The target was a BrnT family toxin from Actinomycetota, possibly a single domain of the full protein. Its binding site combined an acidic strand and the adjoining loop with a helical region rich in lysine and arginine. The binder was an antibody Fv. All structures and binding outcomes described here were predicted by computation, and none was measured in an assay.

Target sequence: MEIHSSALKHGVAVEDIEHAVRNAMVTDELDDDLRLYVGATRSASLLEVIVVVRGGKRSELAIHAKPMRKKYRRLLAGG

Starting Fv: VH: EVQLVESGGGLIQPGGSLRLSCVVSGFTFSLSGMSWIRQAPGKGLEWVSVIASNLRTFYADSVKGRFTISRDSSQNTLYLQMNSLRAEDTAVYYCARGQNYFRAWGQGTLVTVSS VL: DIQMTQSPSPLSASVGDRVTITCQASQDVGDSLNWYQQKPGKAPKLLIHDTTSLHAGVPSRFSGSGSGTDFTFTISSLQPEDIATYYCQQDFSDTLTFGGGTKVEIK

Modelled complex:
Amino acid sequence: MEIHSSALKHGVAVEDIEHAVRNAMVTDELDDDLRLYVGATRSASLLEVIVVVRGGKRSELAIHAKPMRKKYRRLLAGG
Amino acid sequence: EVQLVESGGGLIQPGGSLRLSCVVSGFTFSLSGMSWIRQAPGKGLEWVSVIASNLRTFYADSVKGRFTISRDSSQNTLYLQMNSLRAEDTAVYYCARGQNYFRAWGQGTLVTVSS
Amino acid sequence: DIQMTQSPSPLSASVGDRVTITCQASQDVGDSLNWYQQKPGKAPKLLIHDTTSLHAGVPSRFSGSGSGTDFTFTISSLQPEDIATYYCQQDFSDTLTFGGGTKVEIK
């Protein structure tokens, strides 16, 4: 997975973005070949990561990463 | 092209049961949240249920305990099992792609609950 | 549940008018507010998500603003094809709720 510079603007480390996507707890298919991943950093804080999933070129590209908003909390474990 | 096609609506007596189906294509179903939204004739939109990509389910209070959302990813099909139907469940039921906001909608299927 | 109150309803305007619809939440929903269009006899369509983000293919005459409890949806220049009912919807809480809708008519 490649990391675009736009994904770093909230101060999230590359290794934490990769960890959150690899260990995603919930996903969603968005518009225009975008995918949402919600997952934990290496220190267990929660991230939203937006990834471009492109045909023709198989590389995923993370374009956005920030602390998870409260609206995704209900989708996580804790039943 | 994203497509969602609902079926299974019809006329049913109060206390009866129906199962709605929604066949989908054009996106990765197993990675997507899916929802049911309903609209009573001449009325506004009401969210009914969601199944998240991690298979967790949520229900509006008005249907909790009576309705069950489920999915079969091998058939690209979303279901809504509706039990103990009441007159106030009469509505067009829409299948929608999304777990928070609804990016694509089917045409809807009409459920009428009447004696 | 979070109550969503829309105004005005209904609304009558002329082609080319600026149309403004407001949506008020009964509690703070941050930026977790979405807007939909429903034309007569059709399924709803997403216009705006997360208060300000236009959904793909939505014309730029549509815009959204606000935060917390007070939100505004604007059509900068009303077109004949914009005859529809418009709904706000919050996705902040565990239970998702819609506003009552605003029917926009061309006079």

Numbering runs sequentially along each chain, and binder residues are labelled heavy or light. At each step a script mutated the parent sequence, meaning the best design up to that point.

## Step 1: heavy R103V and light D50V

Once heavy R103V and light D50V were adopted, predicted binding became far weaker. Heavy Arg103 had hydrogen-bonded to the backbone of target Glu29, and light Asp50 had formed salt bridges with target Arg69 and Lys71. Valine side chains can do neither, and no reliable complex emerged, although the loss could not be assigned to either mutation alone.

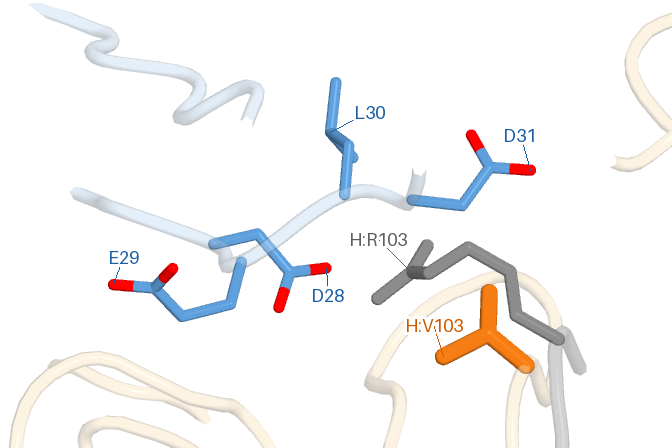
Heavy R103V near target Asp28 to Asp31, with the old side chain gray, the new one orange and target residues blue. These views use one predicted model apiece and draw its polar contacts as dashes; the text goes by what most predictions agree on, which may be fewer bonds.

## Step 2: heavy A52F, heavy G98A and light D91N

The variant with heavy A52F, heavy G98A and light D91N was seemingly a much weaker binder, with no dependable placement in the model. Heavy Ala52 and Gly98 had just grazed target Leu75 and Asp28, respectively, so larger residues may have crowded the interface. Light Asn91 also lacked the charge that had paired with target Lys71.

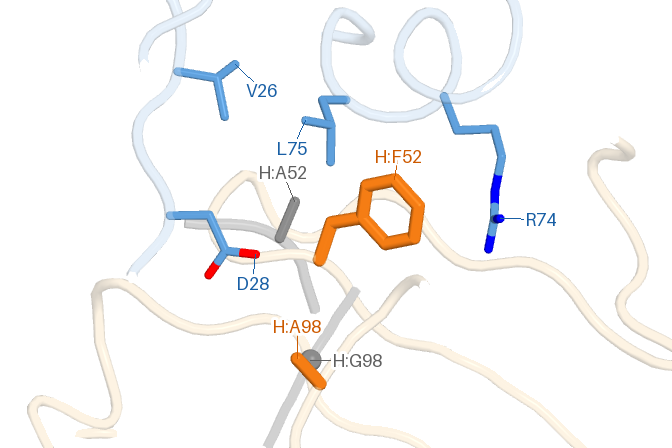
Heavy A52F and G98A with target Val26, Asp28, Arg74 and Leu75.

## Step 3: heavy R56F and light S32L

In the presence of heavy R56F and light S32L, predicted binding fell sharply. Heavy Arg56 had rested against target Leu76 and Ala77, while light Ser32 lay at the fringe of target Lys71. A rigid ring or a bulkier leucine may have fitted poorly, but the modelled complex was too uncertain to tell.

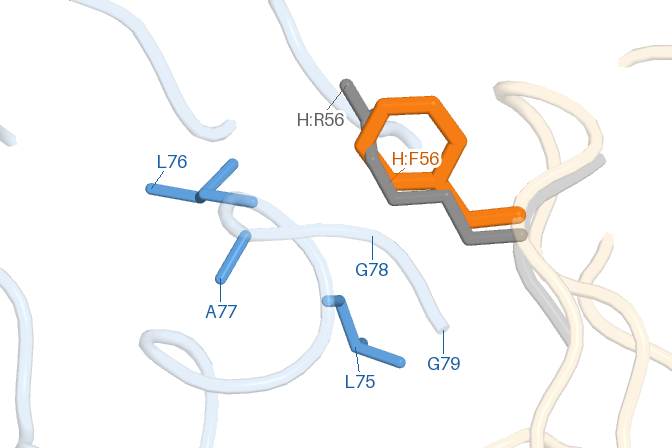
Heavy R56F beside target Leu75 to Gly79.

## Step 4: light D91S and S93R

With light D91S and S93R, the Fv was predicted to bind much as before. Light position 91 exchanged its salt bridge with target Lys71 for a backbone hydrogen bond to target Arg74, while light Arg93 stayed peripheral. Heavy Asn100 also gained a bond to that arginine, but heavy-chain bonds to target Thr27 and Asp28 were lost. These changes may have balanced, and the parent sequence was retained.

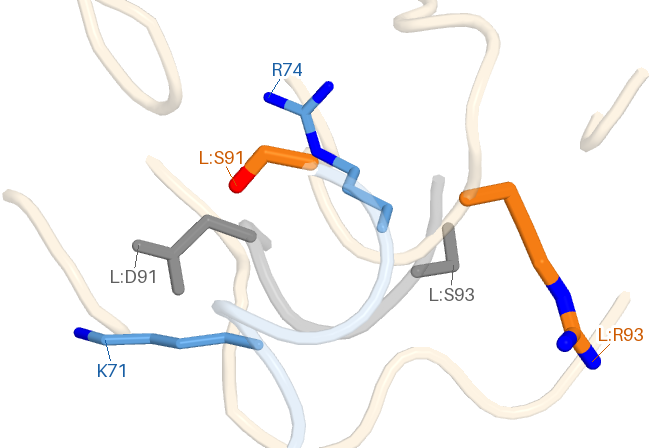
Light D91S and S93R near target Lys71 and Arg74.

## Step 5: light S93G

The light S93G variant, modelled with the target, was seemingly a stronger binder and became the parent sequence. Serine and glycine alike only brushed target Arg74, so the contacts did not explain the gain. Glycine may have allowed a more favorable loop conformation.

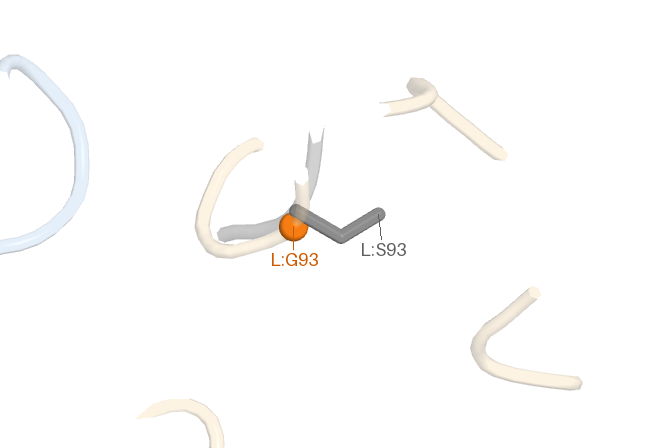
Light S93G, with no target residue close enough to be drawn.

## Step 6: heavy S32I, light A56K and light F92L

With heavy S32I, light A56K and light F92L present, predicted binding improved, and all were carried forward. Heavy Ile32 packed against target Asp28 and Glu29, which serine had scarcely reached. Light Lys56 formed a new salt bridge with target Asp32, and light Leu92 extended its position's contact from target Lys70 to Lys71. Together these plausibly outweighed losses elsewhere, including a hydrogen bond from heavy Ser53 to target Thr27.

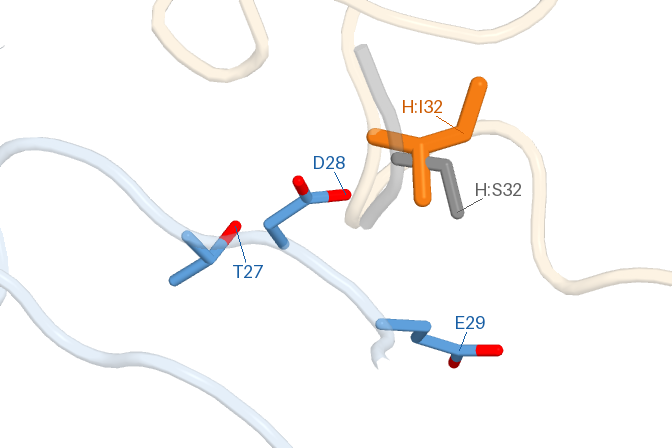
Heavy S32I beside target Thr27, Asp28 and Glu29.

## Step 7: heavy N54D and light G93E

Once heavy N54D and light G93E were introduced, expected binding weakened greatly, and no credible complex was found. Heavy Asn54 had hydrogen-bonded to the backbone of target Met25 and Leu75, and aspartate lacks its donor group. Light Gly93, by then bonded through its backbone to target Arg74, also gained a charged side chain. Either change could have been responsible.

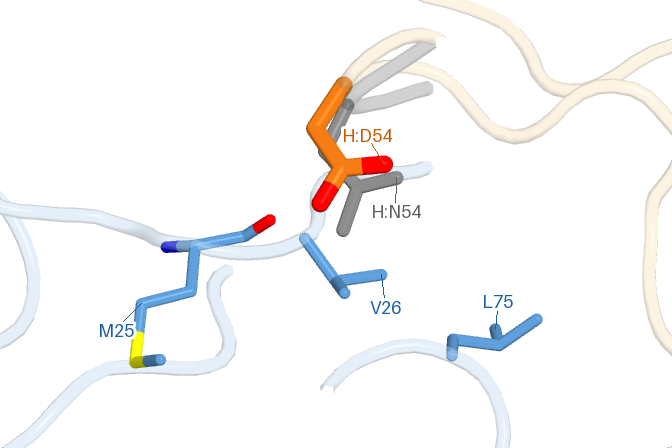
Heavy N54D, laid onto the parent's pose, near target Met25, Val26 and Leu75.

## Step 8: heavy Q99K

The heavy Q99K variant was a far weaker binder in the model. Lysine gained a salt bridge with target Asp28 and packed against target Val26 and Tyr72, but lost the glutamine's hydrogen bond to the backbone of target Thr27. A neutral amide probably suited this partly hydrophobic pocket better than a charge, which is costly to strip of water.

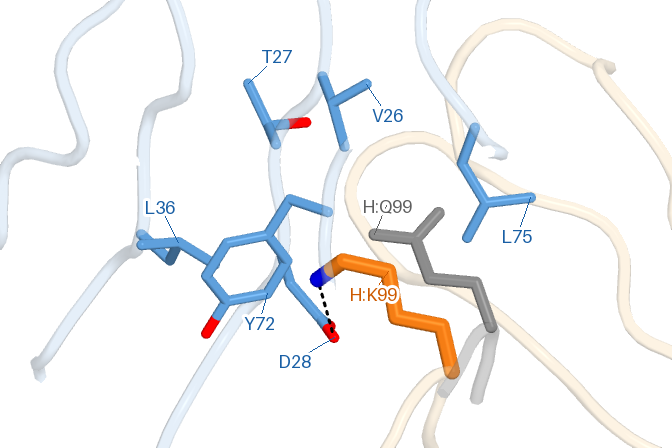
Heavy Q99K among target Val26, Thr27, Asp28, Tyr72 and Leu75.

## Step 9: light L96V

In the presence of light L96V, predicted binding appeared unaffected. The shorter valine gave up most of the leucine's packing against target Arg74, suggesting that this contact contributed little. The parent sequence kept leucine.

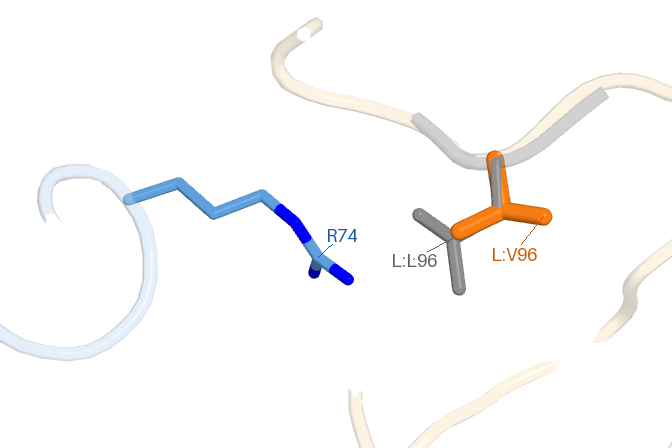
Light L96V near target Arg74.

## Step 10: heavy L31R and light L92R

Once heavy L31R and light L92R were adopted, the Fv was predicted to bind more tightly, and this became the parent sequence. Heavy Arg31 preserved the backbone hydrogen bonds to target Thr27 and Asp28 but no longer packed on target Glu29. Light Arg92 lost contact with target Lys71, against which heavy Asn100 now packed. Both arginines lay beside like charges, target Arg35 and Lys70 respectively, so the contacts offered no clear explanation.

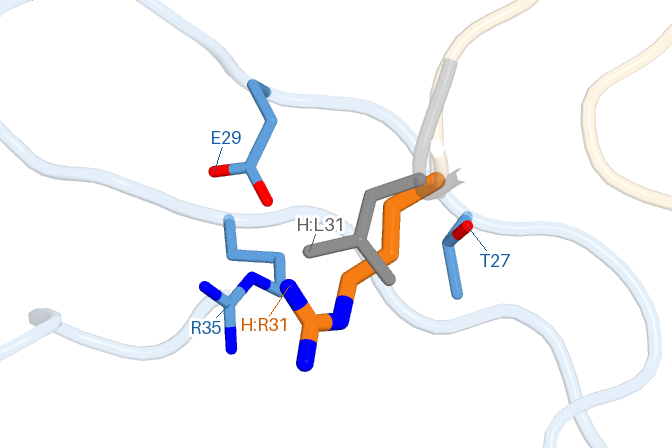
Heavy L31R with target Thr27, Glu29 and Arg35.

## Step 11: light D94N

Modelled with the target, the light D94N variant seemed no different as a binder and was set aside. Both residues made only marginal contact with target Arg74, so the negative charge apparently mattered little.

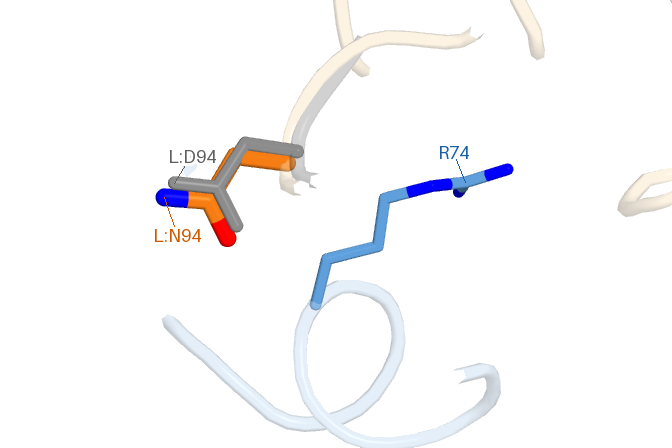
Light D94N near target Arg74.

## Step 12: heavy F58N and light R92Y

Under heavy F58N and light R92Y, computed binding stayed about level, and neither was kept. Heavy Asn58 gave up the ring's packing on target Arg74 and Leu75, while light Tyr92 lay against target Lys70 without a like charge. New contacts from heavy Ala52 to target Leu75 and heavy Ser53 to target Thr27 may have compensated.

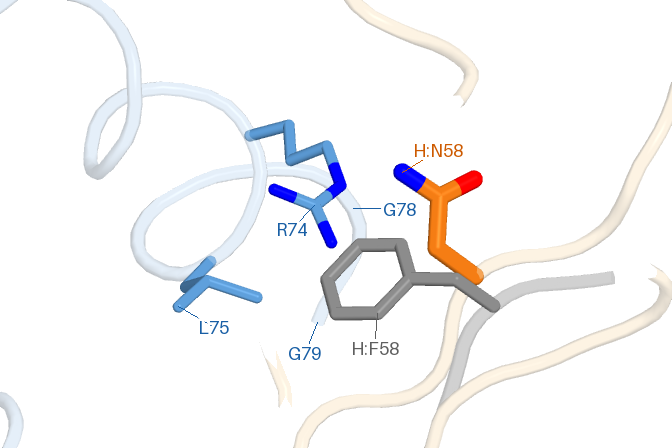
Heavy F58N with target Arg74, Leu75, Gly78 and Gly79.

## Step 13: heavy F58V and light R92L

With heavy F58V and light R92L, the Fv was expected to bind as before, and the parent sequence stood. Heavy Val58 still reached target Arg74, while heavy Ala52 and Arg56 took over the packing on target Leu75. Light Leu92 again contacted target Lys70 and Lys71. Both positions seemed accommodating.

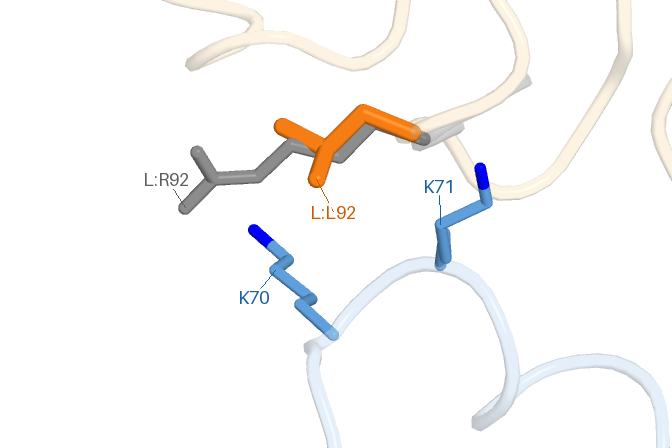
Light R92L beside target Lys70 and Lys71.

## Step 14: light K56A

The light K56A variant was seemingly an equivalent binder in the model, and lysine was retained. Alanine lost the salt bridge with target Asp32, as well as the packing and backbone bond to target Asp31. The gain in step 6 may therefore have owed more to the other mutations made there.

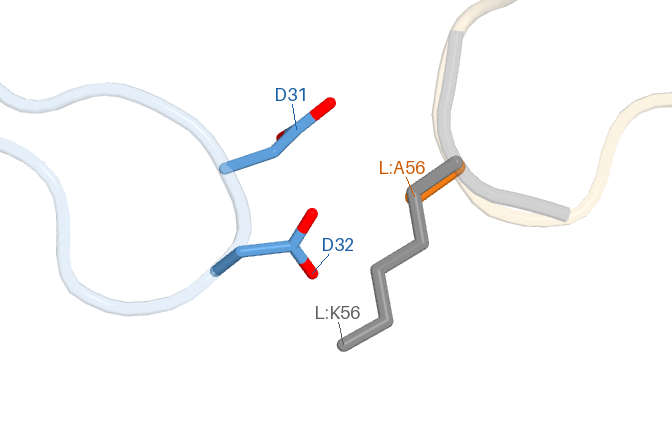
Light K56A near target Asp31 and Asp32.

## Step 15: heavy R103E

In the presence of heavy R103E, predicted binding was greatly diminished. In the parent sequence, arginine packed on target Leu30 and formed a salt bridge with target Asp31. Glutamate bonded to that aspartate's backbone but brought a like charge beside it, and heavy-chain contacts with target Thr27 were disturbed. Losing the positive charge may also have contributed in step 1.

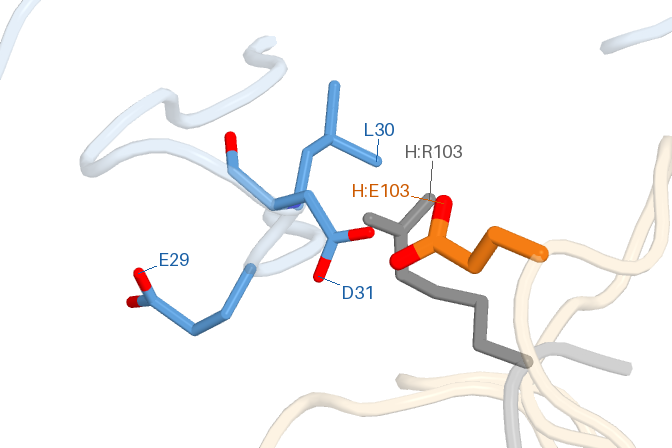
Heavy R103E with target Glu29, Leu30 and Asp31.

## Step 16: heavy N54E

Once heavy N54E was introduced, the Fv was predicted to bind far more loosely. Glutamate held no stable contact in place of the asparagine's bonds to the backbone of target Met25 and Leu75, and heavy Ser53 lost its hold on target Thr27. Like aspartate in step 7, it probably could not supply the hydrogen-bond donor this site favored.

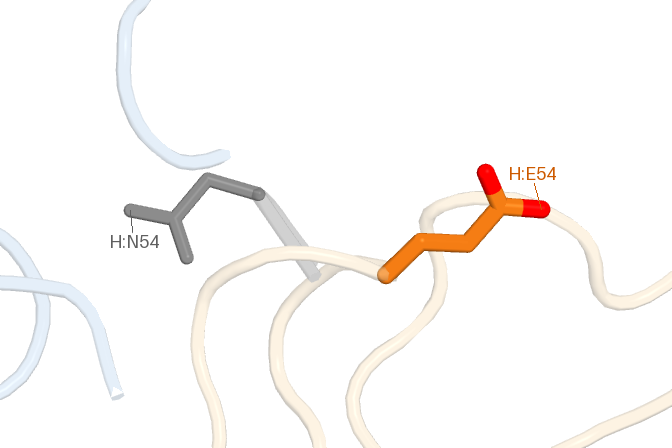
Heavy N54E, with the old binder laid onto the new pose and no target residue close enough to be drawn.

## The resulting design

The best design came from step 10 and carried heavy L31R and S32I with light A56K, F92R and S93G. It was predicted to bind far more strongly than the starting Fv, through a confidently modelled interface.

Its sequence was: VH: EVQLVESGGGLIQPGGSLRLSCVVSGFTFSRIGMSWIRQAPGKGLEWVSVIASNLRTFYADSVKGRFTISRDSSQNTLYLQMNSLRAEDTAVYYCARGQNYFRAWGQGTLVTVSS VL: DIQMTQSPSPLSASVGDRVTITCQASQDVGDSLNWYQQKPGKAPKLLIHDTTSLHKGVPSRFSGSGSGTDFTFTISSLQPEDIATYYCQQDRGDTLTFGGGTKVEIK

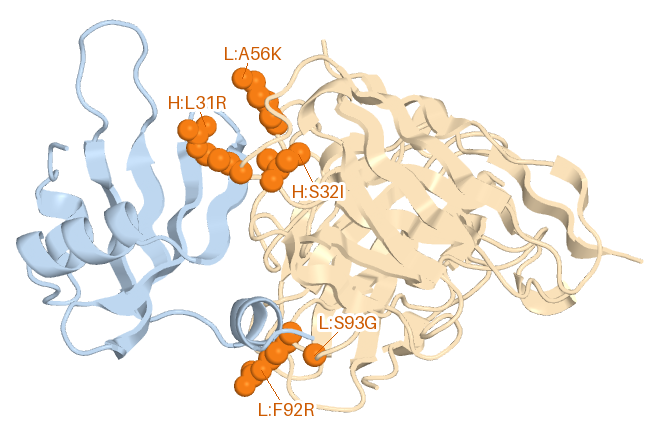
The whole complex, with the target pale blue, the binder pale orange and side chains that differ from the start as orange spheres.

The predictions favored neutral amides at heavy 54 and 99, bonding to the target's backbone at Met25, Leu75 and Thr27, and a positive side chain at heavy 103 facing target Asp31. Light Asp31, Asp50 and Asp91 complemented target Arg69 and Lys71, though none was mutated alone and the last appeared replaceable. Glycine was favored at light 93, while isoleucine at heavy 32 and arginine at heavy 31 helped as parts of combinations. Heavy 58 and light 56, 92, 94 and 96 tolerated change.

The predictions argued against acids at heavy 54 or 103 and against lysine at heavy 99, even with its new salt bridge. Less certainly, they discouraged added bulk at heavy 52, heavy 98 and light 32, and phenylalanine at heavy 56.